The target is a YraN family protein from Moraxellaceae: MDTIRTPQQQLGDWAEQCATYHAQQQGFHLITQNYHCRGGELDLVLVKNQLLVFMEVKARSNQHYGLASEMLTASKQKKMMKAIQHFLQHYPEYANYDYRFDLFAIQFQYSTQNTINLLQQHRPIPYHYEWIEHAFLWQD

The starting binder is a nanobody, numbered sequentially along its chain: DVQLQASGGGSVQAGGSLRLSCVASQNIPGLLGIGWYRQVPGSQRERVALILGDLTKYAGSVEGRFTISRDNAKNSIYLQMNNLKPEDSAVYYCRAQLNGYYWGQGTQVTVSS

The two are predicted to dock like this:
């Protein structure tokens, strides 16, 4: 139970809310958020029909013009796969669903501090995003 | 695009075994999800077995009888089917998951009693 969130945690929560909103606009439903197990974690677990989407959410400042999407490190990939295995064992109703691994990359127009200021003032936050389906490559 | 070629189907008596193979046409770094599906006429394809990273899943009807495996050096996926039953008769398809879903052509498995 977190009663006080750091500004960085608040921004991450907001980014996940953005990803959830856009997924809901595409007909997905949120099953769980910030799923944790020993040695693993998942940002969002979403469902549409018989498709489960495990979505990683990455937030970036406006410091770069290039692609907002990146490959996950081998370490992060292993942690995510461990959490997925734990999730599917704990929720056997999804055992026969298709699985997909997506990246929601969000890029804020303003600096991290200015974006946090807007968030705390409950003001609109300008952003761009890219939703990359099938975003992960499996490494050895 | 990834092209997959499935083979190894055939006719066998109940209780027998078959090994299906699926070969990718080219090296693909990071194939995440690889599976076998089957379809009888008039039904939708159902998943039989899946490798997803380090995770392996089987349909309940084949668990303990079928084994999915991969050989990355040969770009190949296998389905070892033991103790076959007439209910296993179907067209079997392999599927790879990369930047989308890619299907092999089907291979027919027929199990006679």
């Amino acid at each position: 139970m977190d009663t006080i969130r750091t500004p960085q945690q608040q921004l991450g929560d907001w980014a996940e809310q953005c990803a959830t909103y856009h997924a809901q606009q595409q007909g997905f439903h949120l099953i769980t958020q910030n799923y944790h197990c020993r040695g693993g974690e998942l940002d969002l677990v979403l469902v549409k029909n018989q498709l489960l989407v495990f979505m990683e959410v990455k937030a970036r400042s406006n410091q770069h013009y290039g692609l907002a999407s990146e490959m996950l490190t081998a370490s992060k990939q292993k942690k995510m796969m461990k959490a997925i295995q734990h999730f599917l064992q704990h929720y056997p109703e999804y055992a026969n669903y298709d699985y997909r691994f997506d990246l929601f990359a969000i890029q804020f127009q303003y600096s991290t501090q200015n974006t946090i200021n807007l968030l705390q003032q409950h003001r609109p936050i300008p952003y761009h995003y890219e939703w990359i389906e099938h975003a992960f490559l499996w490494q050895d | 695009d990834v092209q997959l070629q499935a083979s190894g189907g055939g006719s066998v008596q109940a209780g027998g075994s078959l090994r299906l193979s699926c070969v990718a046409s080219q090296n693909i770094p990071g194939l995440l999800g690889i599976g076998w599906y089957r379809q009888v006429p008039g039904s939708q394809r159902e998943r039989v077995a899946l490798i997803l990273g380090d995770l392996t899943k089987y349909a309940g009807s084949v668990e303990g009888r079928f084994t999915i495996s991969r050989d990355n050096a040969k770009n190949s996926i296998y389905l070892q089917m033991n103790n076959l039953k007439p209910e296993d008769s179907a067209v079997y398809y392999c599927r790879a998951q990369l930047n989308g879903y890619y299907w092999g052509q089907g291979t027919q498995v027929t199990v006679s009693s």

All structures and binding changes described here are computational predictions, not experimental observations.

What happens when the binder's CDR3 takes the substitution Q97K? Predicted binding is greatly reduced. In the parent sequence, Q97 hydrogen-bonds to the backbone of target Y99 and rests against target H134, whereas the variant cannot be placed reliably on the target. Glutamine's amide can both donate and accept hydrogen bonds. Lysine can only donate and brings a charge, which probably suits this stretch of backbone poorly.

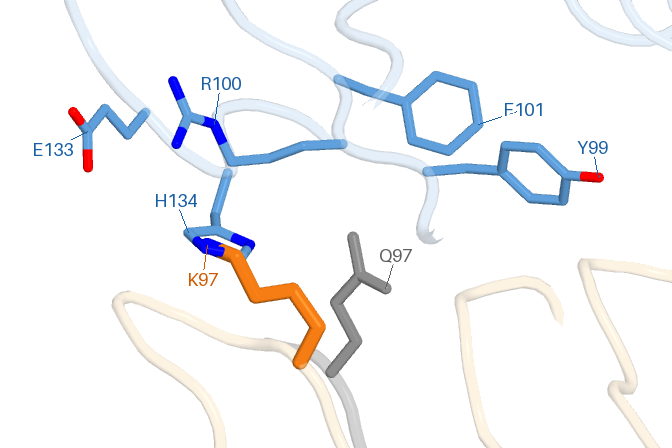
Q97K overlaid on the parent pose near target Y99 and H134, with the old side chain gray, the new one orange and target residues blue. Dashes in these pictures mark polar contacts in a single prediction; some don't hold up in repeat predictions, and the text doesn't count them.

How does the binder fare with K57M in CDR2 and Y101S in CDR3? The pair is predicted to be damaging. Binder K57 lies against target A95 and binder Y101 against target H134, but no dependable pose emerges once they are replaced. Methionine removes a charge and serine gives up a broad aromatic surface, and either could be responsible.

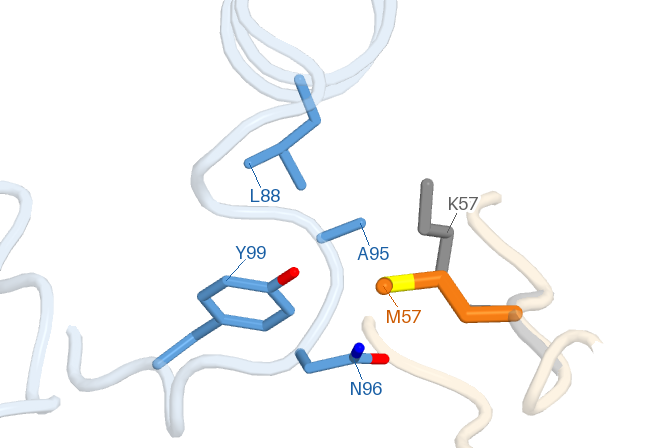
K57M overlaid on the parent pose near target L88, A95 and N96.

What follows from L50F/D54Q, both in the binder's CDR2? Predicted binding is sharply reduced. Binder L50 packs against target Y99, while binder D54 only grazes target M81. The variant's position on the target is uncertain. A rigid phenylalanine ring may not fit where leucine does, although the glutamine cannot be cleared of blame.

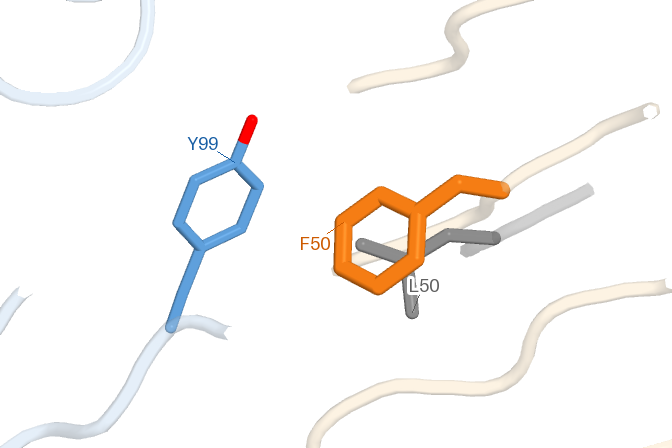
L50F beside target Y99.

What does R95N/Y101R do in the binder's CDR3? It is predicted to be very damaging. In the parent sequence, R95 forms a salt bridge with target D98, and Y101 leans on target H134. Asparagine is short and neutral, so it cannot supply that charge pairing. The variant has no reliable pose, which suggests that an arginine at binder position 101 is no replacement for one at 95.

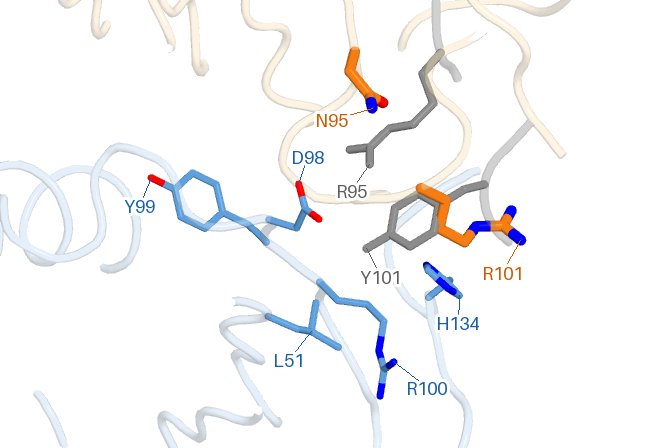
R95N/Y101R near target D98, R100 and H134.

And what of binder R95Q by itself? Predicted binding is again greatly reduced, and the complex cannot be modelled with confidence. Glutamine is polar and fairly long, but it has no positive charge to offer target D98. Since nothing else changes, this trial points to the salt bridge as an anchor of the interface.

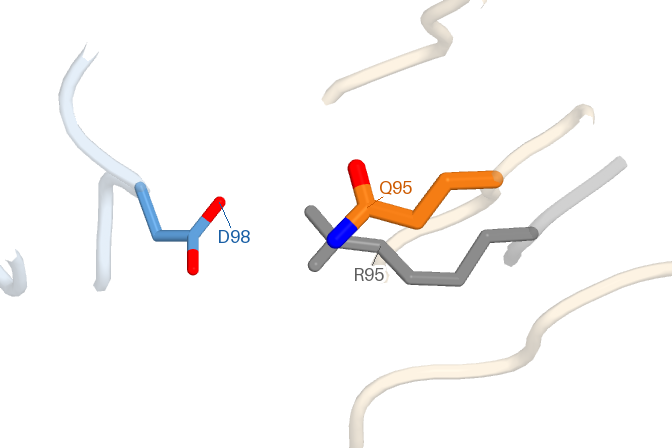
R95Q beside target D98.

How does the binder's CDR3 respond to L98G/N99R? Predicted binding is improved, and this variant becomes the parent sequence. Binder L98 only brushes target H134 and L137, and glycine keeps a faint contact with H134. Binder N99 likewise just skims H134, but arginine packs against target L137, presumably using the hydrocarbon part of its long side chain. Glycine may also let the loop bend more freely, so the credit belongs to the pair.

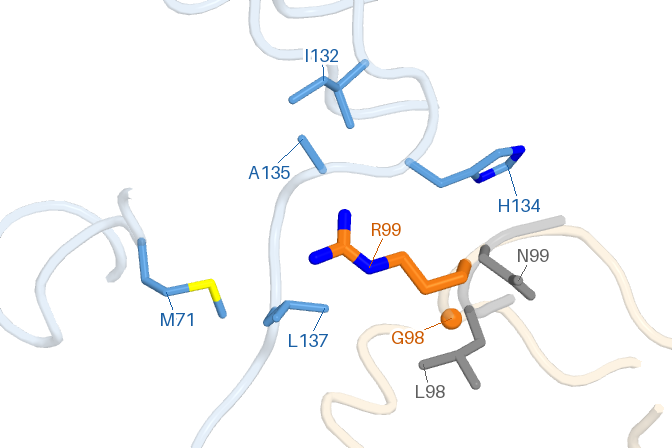
L98G/N99R near target H134, A135 and L137.

What about G100Y, the next position along the binder's CDR3? This substitution is predicted to be severely damaging. The glycine has only marginal contact with target H134, yet tyrosine leaves the binder without a convincing pose. The contacts do not explain this, though the loop may need glycine's small size or its unusual backbone freedom.

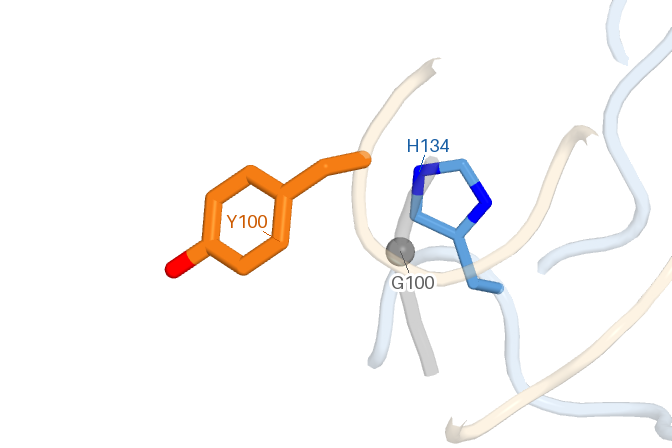
G100Y beside target H134.

Where does D54W/R99I, spanning CDR2 and CDR3, leave the binder? Predicted binding is much reduced. In the current parent sequence, D54 sits against target W138 and R99 against target L137, while the variant's placement is unresolved. Hydrophobic side chains might seem natural partners for both, but tryptophan is bulky and isoleucine branches close to the backbone. Either shape could be a poor fit.

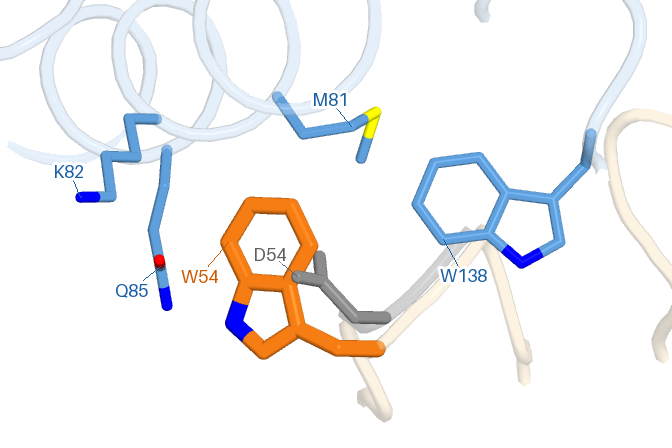
D54W overlaid on the parent pose near target M81, Q85 and W138.

What is the effect of L31V in the binder's CDR1 together with D54K in CDR2? Predicted binding is reduced. Valine, like the leucine before it, makes only glancing contact with target W138. The clearer change is at binder position 54, where aspartate packs against W138 but lysine merely grazes target Q85. That lost packing or the reversed charge may be the cost, although the valine could contribute.

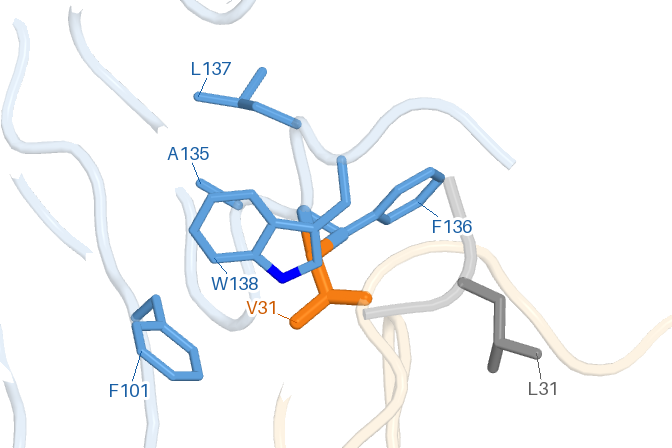
L31V near target F101, L137 and W138.

How does P29S/I34D in the binder's CDR1 turn out? It is predicted to be advantageous, and both substitutions join the parent sequence. Neither original residue has a steady target contact, whereas S29 lightly touches target W138 and Q139, and D34 lightly touches target Y99.

Larger changes appear elsewhere. Binder D54 gains a backbone-mediated hydrogen bond with target Q85 and binder L55 packs against target L88, while binder L32 and L52 lose their packing on target F101. Freeing the loop from proline and making position 34 polar may together reseat the binder against the target's helix.

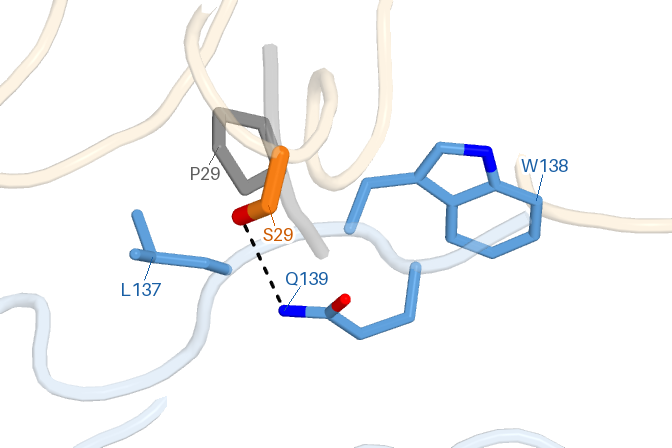
P29S near target L137, W138 and Q139, with the earlier binder overlaid on the new pose.

What does K57A do in the binder's CDR2? Predicted binding is reduced. The lysine now only skims target L88, and alanine has no lasting target contact. Elsewhere, binder V2 and Y102 gain packing on target W138, and binder Y101 on target D98. These changes do not readily explain the result, but they show that extra contacts need not make a better design.

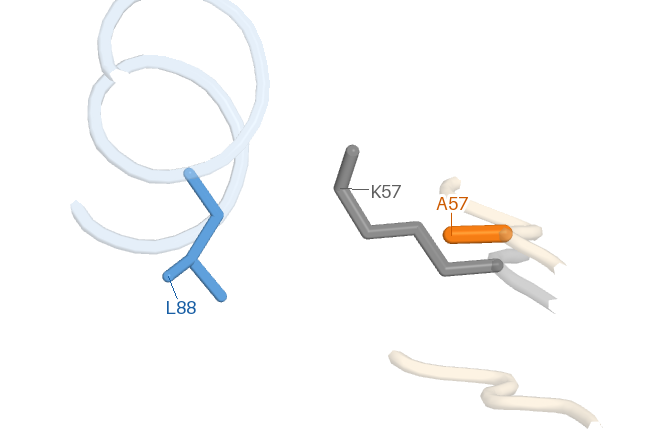
K57A beside target L88.

How is Y101P received in the binder's CDR3? It is predicted to be highly damaging, and no trustworthy pose results. By this stage binder Y101 hydrogen-bonds to the backbone of target Y99 as well as packing on target H134. Proline has neither an aromatic ring nor a hydrogen-bond donor, and it constrains the backbone, so it probably disturbs both the contacts and the loop.

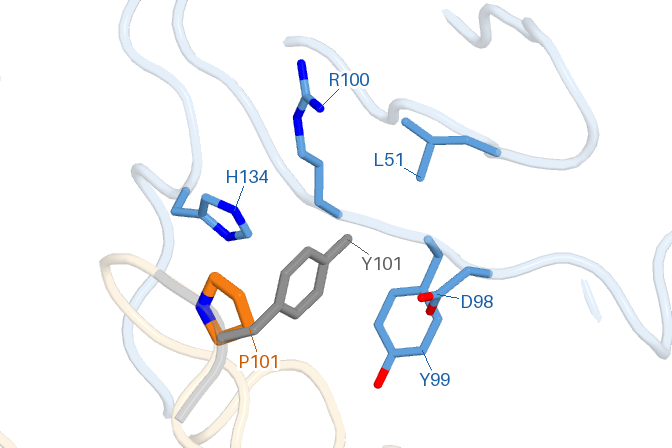
Y101P overlaid on the parent pose near target D98, Y99 and H134.

What comes of G30M in the binder's CDR1 with L52S in CDR2? Predicted binding is strongly reduced. Binder G30 just touches target W138, while binder L52 nestles among target M81, Q85 and Y99, spanning helix and strand. The variant has no well-defined pose. Small, polar serine would probably leave that patch uncovered, and methionine may crowd W138, but the two effects cannot be separated.

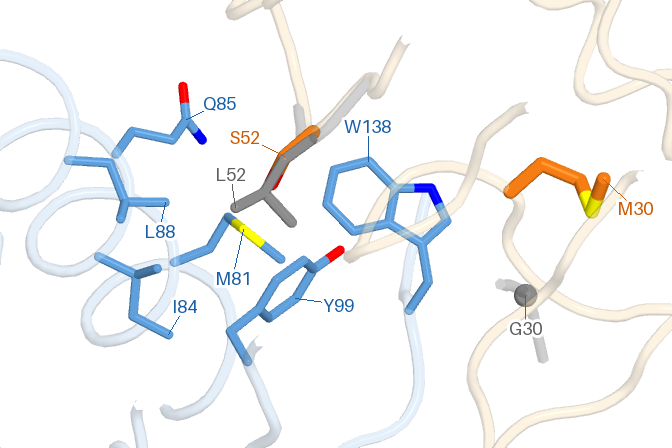
G30M/L52S overlaid on the parent pose near target M81, Q85, Y99 and W138.

What happens with R99W in the binder's CDR3? Predicted binding is greatly reduced. Tryptophan packs against target L137 just as arginine does, so the contacts alone do not account for the drop. Its large, rigid double ring may be awkward to accommodate beside this target loop.

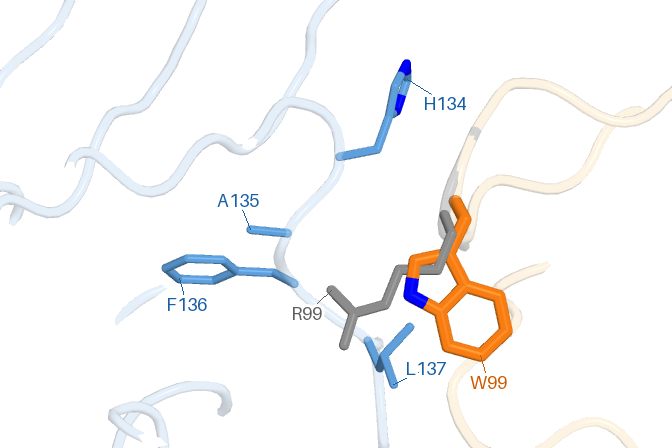
R99W near target H134, A135, F136 and L137.

And with R99F at the same binder position? Predicted binding is improved, and F99 is carried into the parent sequence. Where arginine packs only on target L137, phenylalanine lies against target A135, F136 and L137. Binder Q97 also gains packing on target F101. A single flat ring seems to match this nonpolar stretch, and the contrast with tryptophan suggests that size and shape matter as much as hydrophobicity.

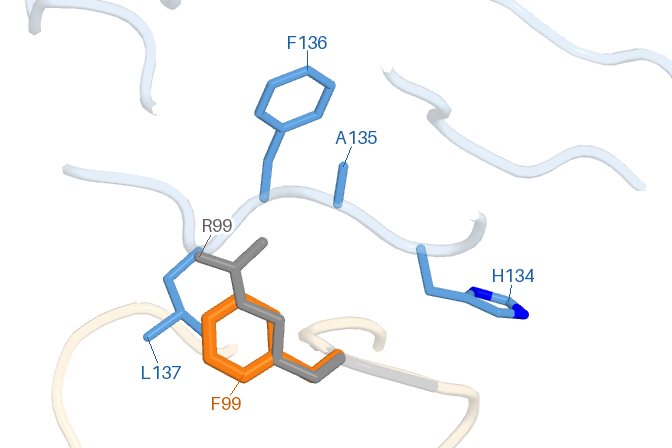
R99F near target H134, A135, F136 and L137.

How does the binder handle D34S in CDR1 with G53S in CDR2? The combination is predicted to be very damaging. In the current parent sequence, D34 hydrogen-bonds to target Y99 and G53 lightly touches target Q85, but the variant cannot be positioned with confidence. Serine may be too short to keep the hydrogen bond from position 34, while any side chain at 53 could strain or crowd the loop.

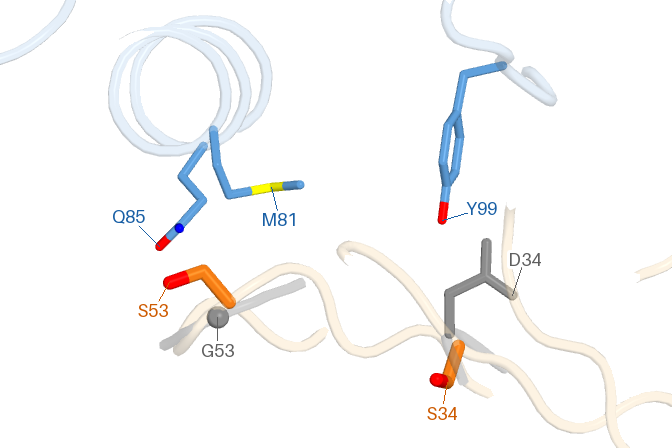
D34S/G53S overlaid on the parent pose near target M81, Q85 and Y99.

What if binder D34S is paired with K57P in CDR2? Predicted binding is greatly reduced here too, and the pose is uncertain. This variant replaces the aspartate that hydrogen-bonds to target Y99 and the lysine that skims target L88. The shared D34S casts suspicion on losing that bond, but it is never tested alone. Proline could distort the backbone, and even alanine at position 57 is predicted to be damaging.

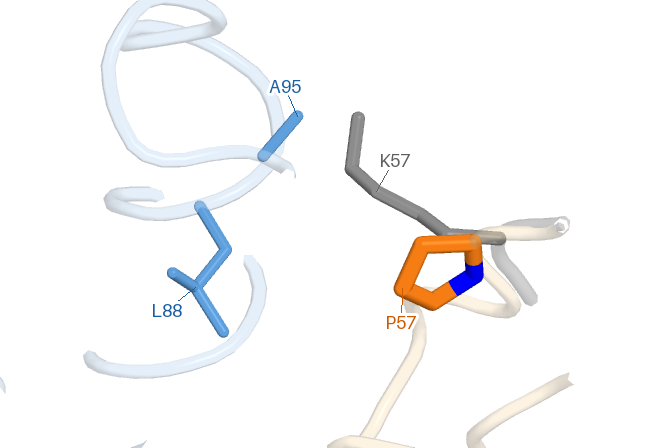
K57P overlaid on the parent pose near target L88 and A95.

The best design overall carries P29S/I34D/L98G/R99F, with position 99 having begun as asparagine, so that its changes from the start are P29S/I34D/L98G/N99F. Its predicted binding is greatly improved over the starting binder, and its interface is modelled with confidence.

Its sequence is: DVQLQASGGGSVQAGGSLRLSCVASQNISGLLGDGWYRQVPGSQRERVALILGDLTKYAGSVEGRFTISRDNAKNSIYLQMNNLKPEDSAVYYCRAQGFGYYWGQGTQVTVSS

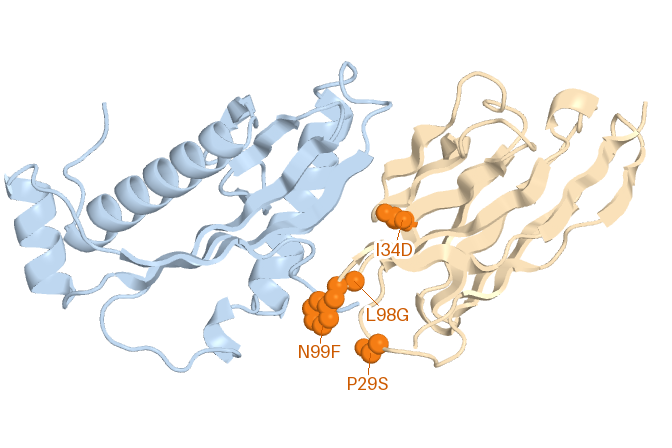
The whole final complex, with the target pale blue, the binder pale orange and side chains that differ from the start shown as orange spheres.

For this target, the predictions favor precise polar partners along the strand holding D98 and Y99. Binder position 95 needs a positive side chain, here arginine, to pair with target D98. Binder Q97 and Y101 hydrogen-bond to the backbone of target Y99 while packing on target F101 and H134, respectively. Binder D34 adds a hydrogen bond to Y99, and framework R47 bonds to the backbone of target A95 and Y97.

Around these, the predictions favor nonpolar side chains of moderate size. Binder L50, L52 and L55 together cover target Y99 and the helix residues M81, Q85, L88 and Q89, and binder L32 packs on target F101 and W138. Phenylalanine is the best residue tried at binder position 99, facing target A135, F136 and L137. Hydrogen bonds involving backbone also link binder G30 to target W138 and binder D54 to target Q85.

The clearest things to avoid in the binder, according to the predictions, are a neutral residue at 95, lysine at 97, tryptophan at 99, tyrosine at 100, proline at 101 and alanine at 57. Keeping G30, D34, L50, L52, G53 and D54 is also prudent, though the evidence for these comes only from paired substitutions.